# Questions on a minibinder for an ArpU family regulator

Our starting design is a 67-residue minibinder that lays two helices across a largely helical site on its target, an ArpU family phage transcriptional regulator from Lactobacillus pasteurii.

Target sequence: MGIDDIETTKNVKSFFESDFWHYVQQGGIHPNQLSSPQLDGISAHTNINGLESSLINQMNKADRAQYLATTILIALFDCSDFEYERHKTIMHRLFVKHMTQEQVCISLNFSQYQLRKQLTLGCIEFAERLNYWRIKRDATELPNLIVEKTNDI

Starting design: DDEEEKRALRREAERIAKEAMEELPNPSNASTLRLLMRLLDILDEGEDNFDEDNFDKVLRIIDILTR

Structure prediction before any mutation:
């Protein structure tokens, strides 16, 4: 049996701190009718061919980032959220809403010890759910965050 | 009684949402990400006060996500 709790948790935390919000922001950015800049074509959407190619490339990147971020959120949504194991809510509040651990403790009436324990368990669960969903949705740009112990224990 | 009914309604909304997540089509919907974020917020805000309005919001979001 061999998940390395410490290293897996570190991977999950790092993932939410570095890559996740990048995908979310990039996926939420789309070249809407940039006529929101509703300026007389001075916006980023001009009729220059090179600029058109760049806008098309940004749209494709945004579509893929949206798909990847969606997959991350599906994995988060798939984590347990009952009674003492508020894994989805803990990670949602810490990693997505950027609440502090103290704020989450207060909001859930958890001790700091209980929060850290459930966060570790939640991060492991998230890593497992992300690994399932990244494969199922063919979103393999997303990493496998699970770290197994180096020997067969 | 009313508290248990509210909790049951929230549990049903979560069950429906989880089932929908397993069957999401490839996202061709530009708002999919925002809708999922809102769905998380609605379920988080509702906790022990989940009412029929919250339930209807969840169903509407799921309907849009699964088009």
């Amino acid at each position: 049996m061999g998940i390395d709790d410490i290293e897996t948790t570190k991977n999950v935390k790092s993932f939410f701190e570095s890559d996740f919000w990048h995908y979310v922001q990039q996926g939420g950015i789309h070249p809407n009718q940039l006529s929101s800049p509703q300026l007389d074509g001075i916006s980023a959407h001009t009729n220059i061919n090179g600029l058109e190619s760049s806008l098309i490339n940004q749209m494709n990147k945004a579509d893929r980032a949206q798909y990847l971020a969606t997959t991350i959120l599906i994995a988060l949504f798939d984590c347990s959220d009952f009674e003492y194991e508020r894994h989805k809510t803990i990670m949602h509040r810490l990693f997505v809403k950027h609440m502090t651990q103290e704020q989450v403790c207060i909001s859930l009436n958890f001790s700091q010890y209980q929060l850290r324990k459930q966060l570790t368990l939640g991060c492991i669960e998230f890593a497992e759910r992300l690994n399932y969903w990244r494969i199922k949705r063919d979103a393999t740009e997303l990493p496998n965050l699970i770290v197994e112990k180096t020997n067969d224990i | 009684d009313d508290e248990e009914e509210k909790r049951a309604l929230r549990r049903e909304a979560e069950r429906i949402a989880k089932e929908a997540m397993e069957e999401l089509p490839n996202p061709s919907n530009a708002s999919t990400l925002r809708l999922l974020m809102r769905l998380l917020d609605i379920l988080d805000e509702g906790e022990d006060n989940f009412d029929e309005d919250n339930f209807d919001k969840v169903l509407r979001i799921i309907d849009i996500l699964t088009r």

The binder's second helix sets Leu33, Leu36 and Met37 against the target's Leu73, and both helices gather around the target's Phe77. The binder's Asp44 and Glu47 add salt bridges. All structures and binding effects here are computed, not measured, and may be mistaken.

## 1. Positions 29 and 36

Q: Do glutamine in place of Asn29 and valine in place of Leu36 impair binding?

A: Yes, predicted binding is severely impaired. Loop residue Asn29 only grazes the target's Gln66, while Leu36 rests on its Thr70 and Leu73. The mutant has no reliable placement. Shorter valine may leave a gap, but either mutation could be responsible.

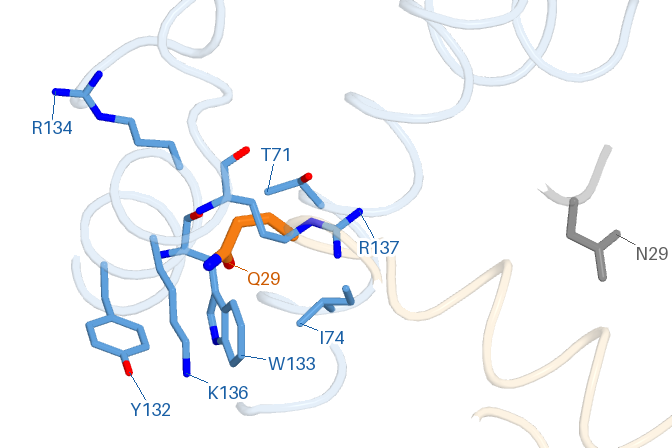
Glutamine (orange) in place of Asn29 (gray), overlaid on the earlier pose, with target residues including Trp133 and Arg137 in blue. Dashes in these pictures mark polar contacts in a single prediction; the text follows the consensus of the predictions, so the two can differ.

## 2. Position 37

Q: Judge the mutant with isoleucine in place of Met37: does binding drop?

A: Yes, it is predicted to drop sharply. Methionine reaches the target's Leu73 and Val96; with isoleucine, the binding arrangement becomes uncertain. Both are hydrophobic, so methionine's length and flexibility probably matter.

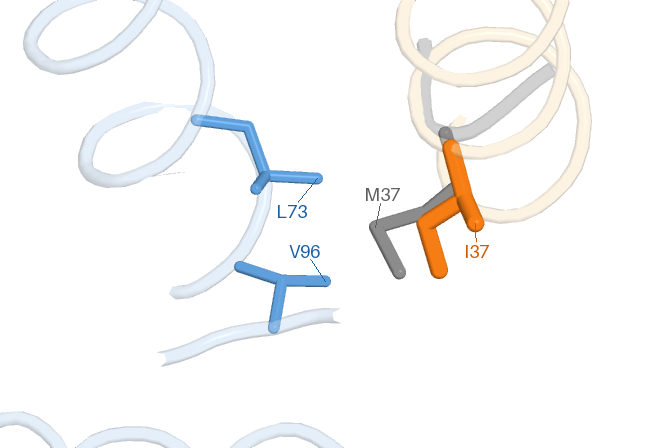
Isoleucine in place of Met37, with the target's Leu73 and Val96.

## 3. Positions 14 and 41

Q: Can a mutant with tyrosine in place of Glu14 and tryptophan in place of Asp41 out-bind the running best?

A: No, it is predicted to fall far short. Glu14, in the first helix, pairs with the target's Lys88, and Asp41, in the second, hydrogen-bonds to its His92. No dependable pose emerges, perhaps because one or both bulky rings fit poorly among these polar neighbors.

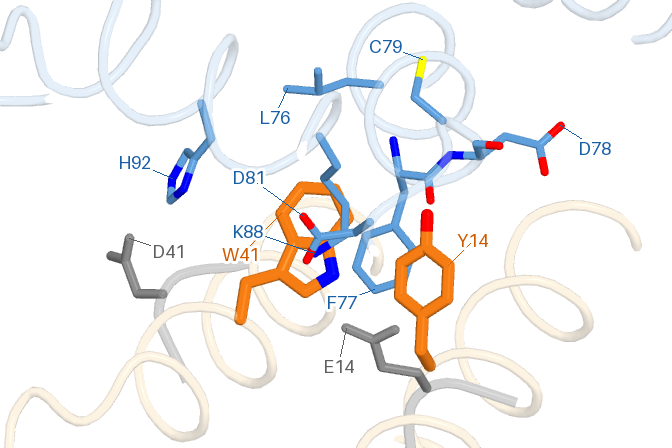
Tyrosine in place of Glu14 and tryptophan in place of Asp41, overlaid on the earlier pose, with the target's Asp81, Lys88 and His92.

## 4. Position 39

Q: Is aspartate in place of Leu39 expected to enhance or reduce affinity?

A: It is expected to reduce it greatly. This second-helix leucine lies against the target's Phe77, and the mutant cannot be placed with confidence. Burying a charge against that ring is probably costly.

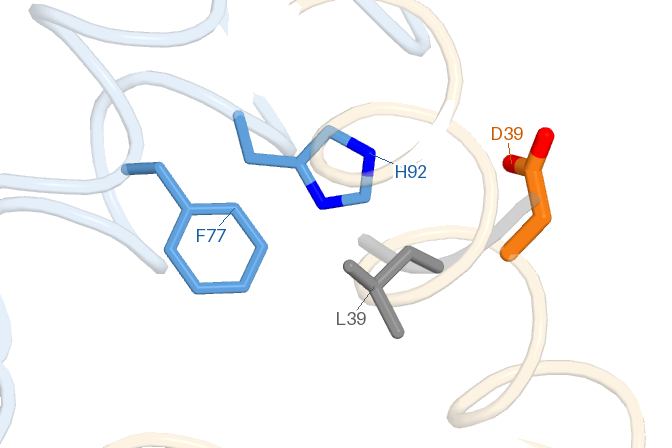
Aspartate in place of Leu39, overlaid on the earlier pose, with the target's Phe77.

## 5. Positions 34 and 44

Q: Do tyrosine in place of Arg34 and glutamate in place of Asp44 impair binding?

A: Yes, modelled binding is impaired. Both lie in the second helix, where position 34 only brushes the target either way. Asp44 bridges to the target's Arg93 and Lys97; longer glutamate keeps only the Arg93 bridge, while the binder's Asp41 picks up Lys97. That rearrangement may be the cost, though neither mutation is tested alone.

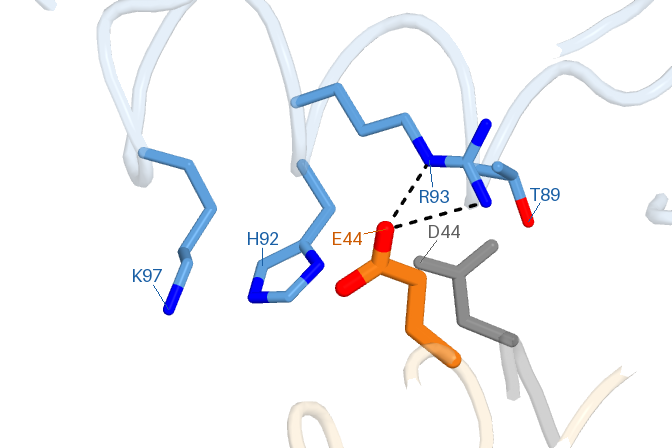
Glutamate in place of Asp44, with the target's His92, Arg93 and Lys97.

## 6. Position 32

Q: Judge valine in place of Thr32: does binding drop?

A: Yes, computed binding drops steeply. This second-helix threonine just skims the target's Gln66 and Thr70, yet exchanging its hydroxyl for a methyl leaves no trustworthy pose. Such light contacts do not explain the loss.

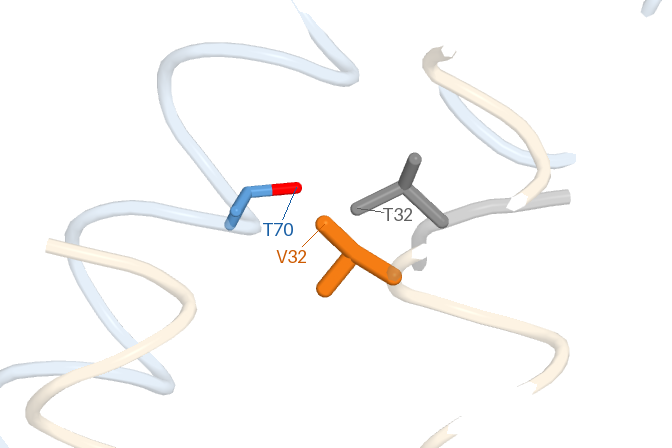
Valine in place of Thr32, overlaid on the earlier pose, with the target's Thr70.

## 7. Position 44

Q: Can the mutant with asparagine in place of Asp44 out-bind the running best?

A: No, in the prediction it falls far short. Asparagine has aspartate's size but cannot form its salt bridges with the target's Arg93 and Lys97, and the pose becomes doubtful. The negative charge appears to matter.

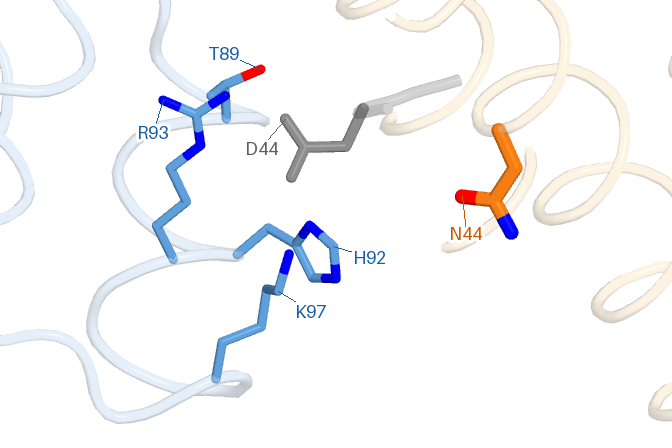
Asparagine in place of Asp44, overlaid on the earlier pose, with the target's Arg93 and Lys97.

## 8. Position 30

Q: Is glutamine in place of Ala30 expected to be affinity-enhancing or affinity-reducing?

A: It is expected to be strongly reducing. This loop alanine hydrogen-bonds to the target's Gln66 through backbone, and the mutant has no well-defined placement. A backbone contact does not tell us why glutamine fares so badly.

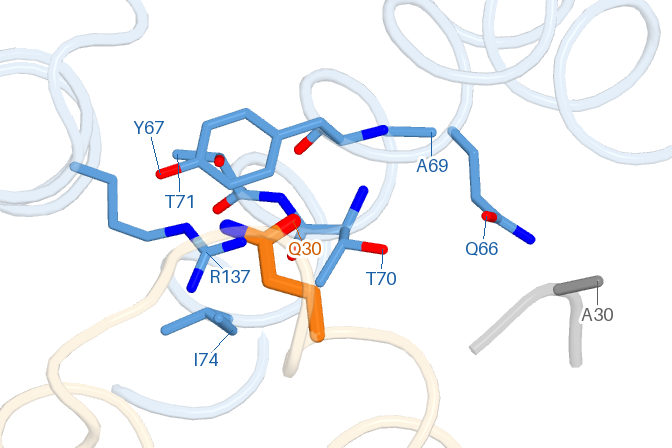
Glutamine in place of Ala30, overlaid on the earlier pose, with the target's Gln66, Tyr67 and Thr70.

## 9. Position 14

Q: Does glutamine in place of Glu14 impair binding?

A: No, it improves predicted binding. Glu14 pairs with the target's Lys88 but also sits near its negative Asp81. Neutral glutamine hydrogen-bonds to Lys88 and presumably relieves the repulsion. Elsewhere, the binder's Asn26 gains the target's Tyr67, while its Lys18 and Asp41 lose contact with the target's Phe77 and His92, respectively. This mutant becomes the running best.

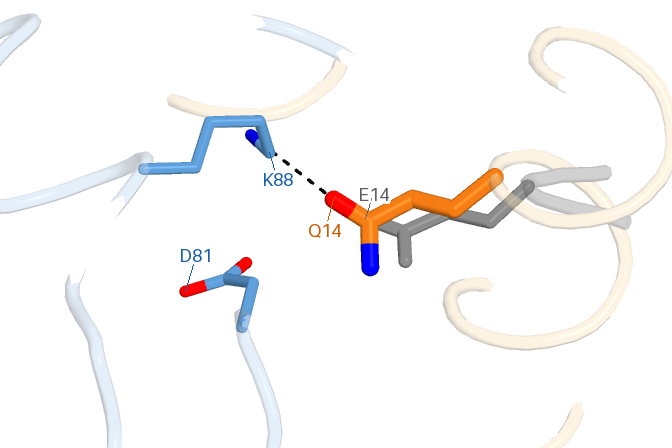
Glutamine in place of Glu14, with the target's Asp81 and Lys88.

## 10. Position 39

Q: Judge tyrosine in place of Leu39: does binding drop?

A: Yes, the predicted drop is large. Leucine sits against the target's Phe77, whereas tyrosine yields no convincing pose. Taken with aspartate, this suggests a need for a medium-sized, nonpolar side chain.

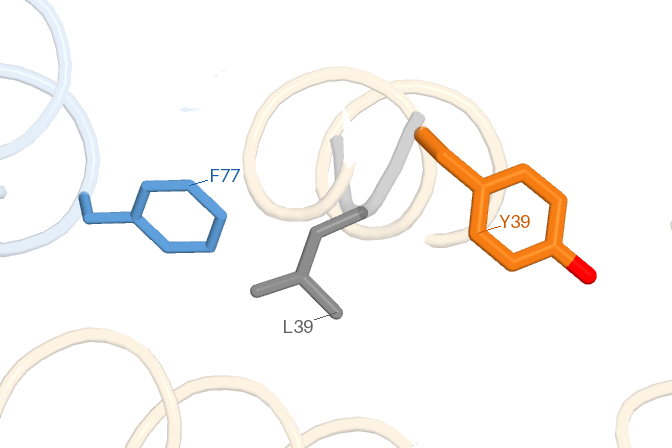
Tyrosine in place of Leu39, overlaid on the earlier pose, with the target's Phe77.

## 11. Position 33

Q: Can the mutant with phenylalanine in place of Leu33 out-bind the running best?

A: Yes, as modelled, it can. The ring keeps leucine's contacts with the target's Val24, Ala69 and Leu73 and also reaches Phe20, probably filling this hydrophobic patch better. Although the binder's Met21 and Leu36 lose the target's Phe77 and Thr70, respectively, Phe33 is carried forward with Gln14.

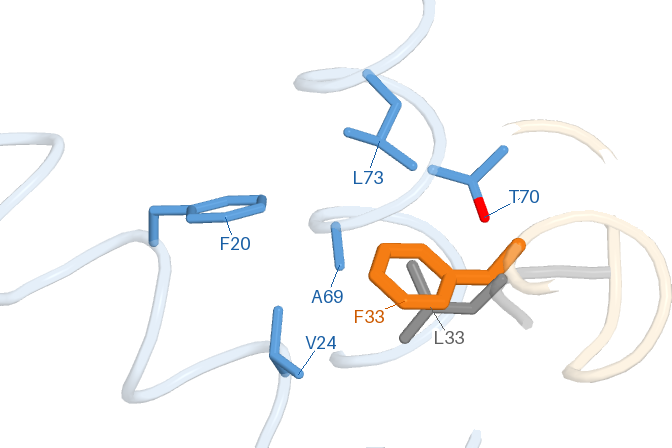
Phenylalanine in place of Leu33, with the target's Phe20, Val24, Ala69 and Leu73.

## 12. Positions 26 and 40

Q: Are alanine in place of Asn26 and aspartate in place of Leu40 expected to enhance or reduce affinity?

A: They are expected to reduce it. In the loop, alanine gives up a hydrogen bond to the target's Arg137 and most contact with its Tyr67. In the second helix, aspartate forms polar bonds with the target's Lys88 and His92 but brings charge against Phe77, and the binder's Gln14 loses its Lys88 bond. Either mutation could account for the decline.

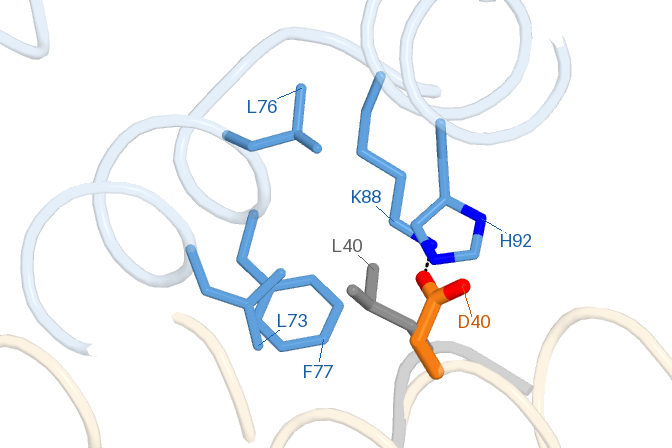
Aspartate in place of Leu40, with the target's Phe77, Lys88 and His92.

## 13. Position 44

Q: Does tyrosine in place of Asp44 impair binding?

A: Yes, computed binding is badly impaired. Tyrosine finds the target's Asp81, Lys88 and Thr89 but forfeits the salt bridges to Arg93 and Lys97. The new contacts apparently cannot replace a well-placed charge.

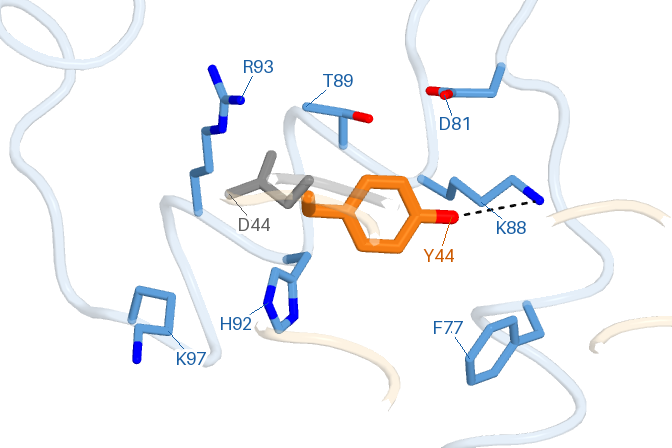
Tyrosine in place of Asp44, with the target's Asp81, Lys88, Arg93 and Lys97.

## 14. Position 33

Q: Judge aspartate in place of Phe33: does binding drop?

A: Yes, it is predicted to drop. Aspartate touches the target's Gln66, Ala69 and Thr70 but abandons Phe20, Val24 and Leu73. A short, charged group seems poor cover for that nonpolar surface.

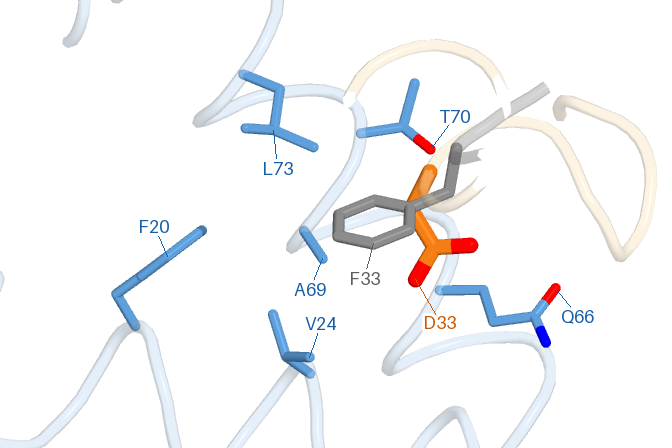
Aspartate in place of Phe33, with the target's Phe20, Val24, Gln66 and Leu73.

## 15. Positions 37 and 47

Q: Can a mutant with glutamate in place of Met37 and glycine in place of Glu47 out-bind the running best?

A: No, its modelled binding falls far short. Met37 covers the target's Leu73 and Val96, and loop residue Glu47 bridges to its Arg86 and Arg93. Neither replacement holds a consistent contact, and the binder sits differently. We cannot separate the two losses.

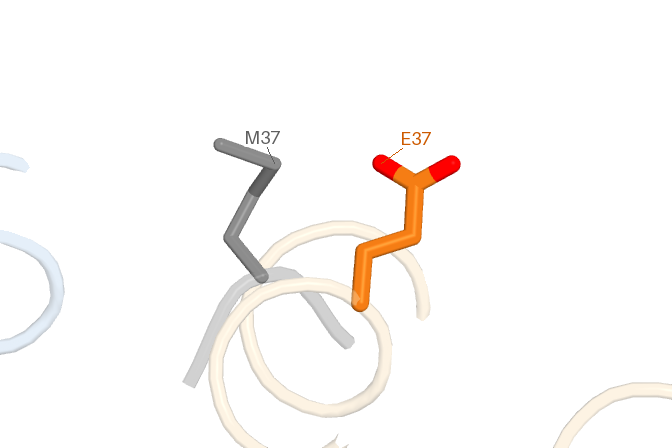
Glutamate in place of Met37, with the old binder overlaid on the new pose and no target residue near enough to draw.

## 16. Positions 30 and 36

Q: Are lysine in place of Ala30 and isoleucine in place of Leu36 expected to enhance or reduce affinity?

A: They are expected to enhance it. Lysine trades the backbone bond with the target's Gln66 for a salt bridge to its Asp63, which glutamine could not form. Isoleucine keeps the target's Leu73 and adds its Ile74. Among other shifts, the binder's Glu22 gains a hydrogen bond to the target's Tyr132. Neither mutation earns sole credit, and both join the running best.

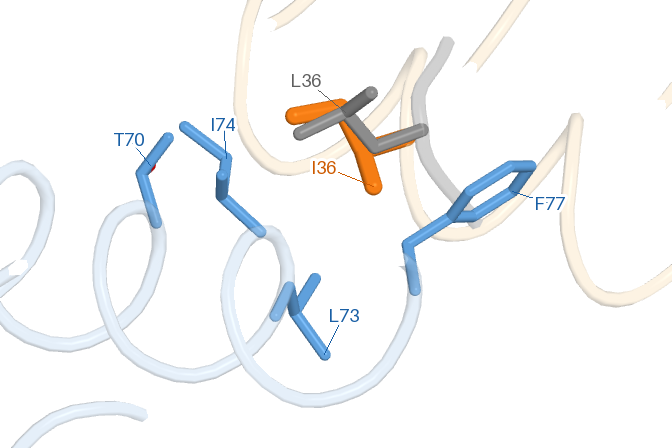
Isoleucine in place of Leu36, with the target's Leu73 and Ile74.

## 17. Position 7

Q: Does lysine in place of Arg7 impair binding?

A: Yes, predicted binding is greatly impaired. Neither side chain at this first-helix position consistently touches the target. The binder's Glu22 loses its bond to the target's Tyr132, but the contacts hardly explain so large an effect.

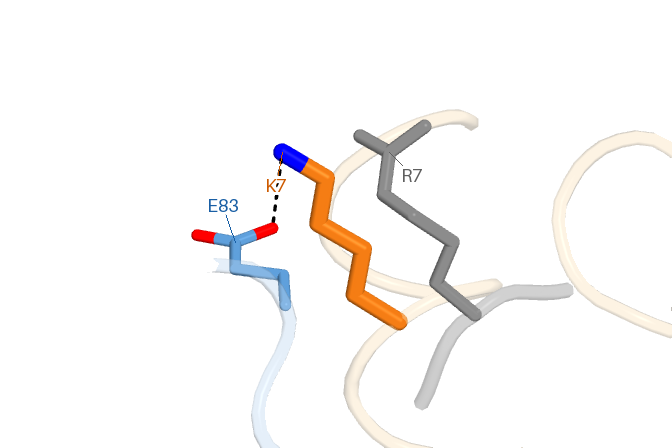
Lysine in place of Arg7, with the target's Glu83.

## What this target wants

The overall best is mutant 16, which carries Gln14, Lys30, Phe33 and Ile36 and is predicted to bind far better than the start.

Final design: DDEEEKRALRREAQRIAKEAMEELPNPSNKSTFRLIMRLLDILDEGEDNFDEDNFDKVLRIIDILTR

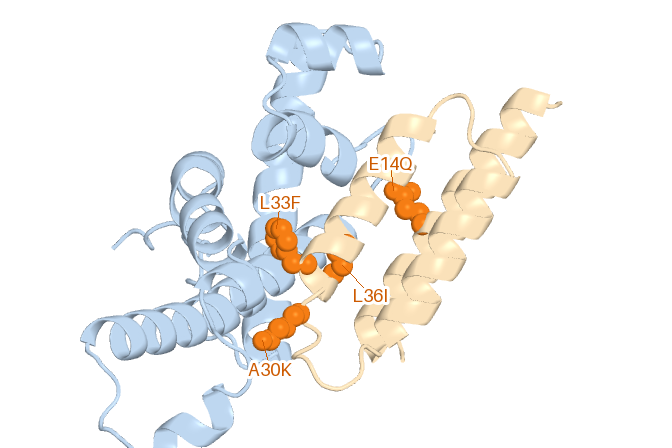
The final complex, with the target pale blue, the binder pale orange and side chains that differ from the start as orange spheres.

The predictions favor a hydrophobic face on the binder's second helix: phenylalanine at 33 reaching the target's Phe20, isoleucine at 36 and flexible methionine at 37 over its Leu73, and leucines at 39 and 40 against its Phe77.

Around that face, they favor aspartate at 44 for the target's Arg93 and Lys97, neutral glutamine at 14 between its Asp81 and Lys88, glutamate at 47 for its Arg86 and Arg93, and lysine at 30 for its Asp63. Support for the choices at 30, 36, 40 and 47 comes only from paired mutations.

They disfavor acids on the hydrophobic face, tyrosine at 39, isoleucine at 37 and loss of charge at 44. They also favor keeping the binder's Arg7 and Thr32, where even conservative mutations are costly despite little contact with the target.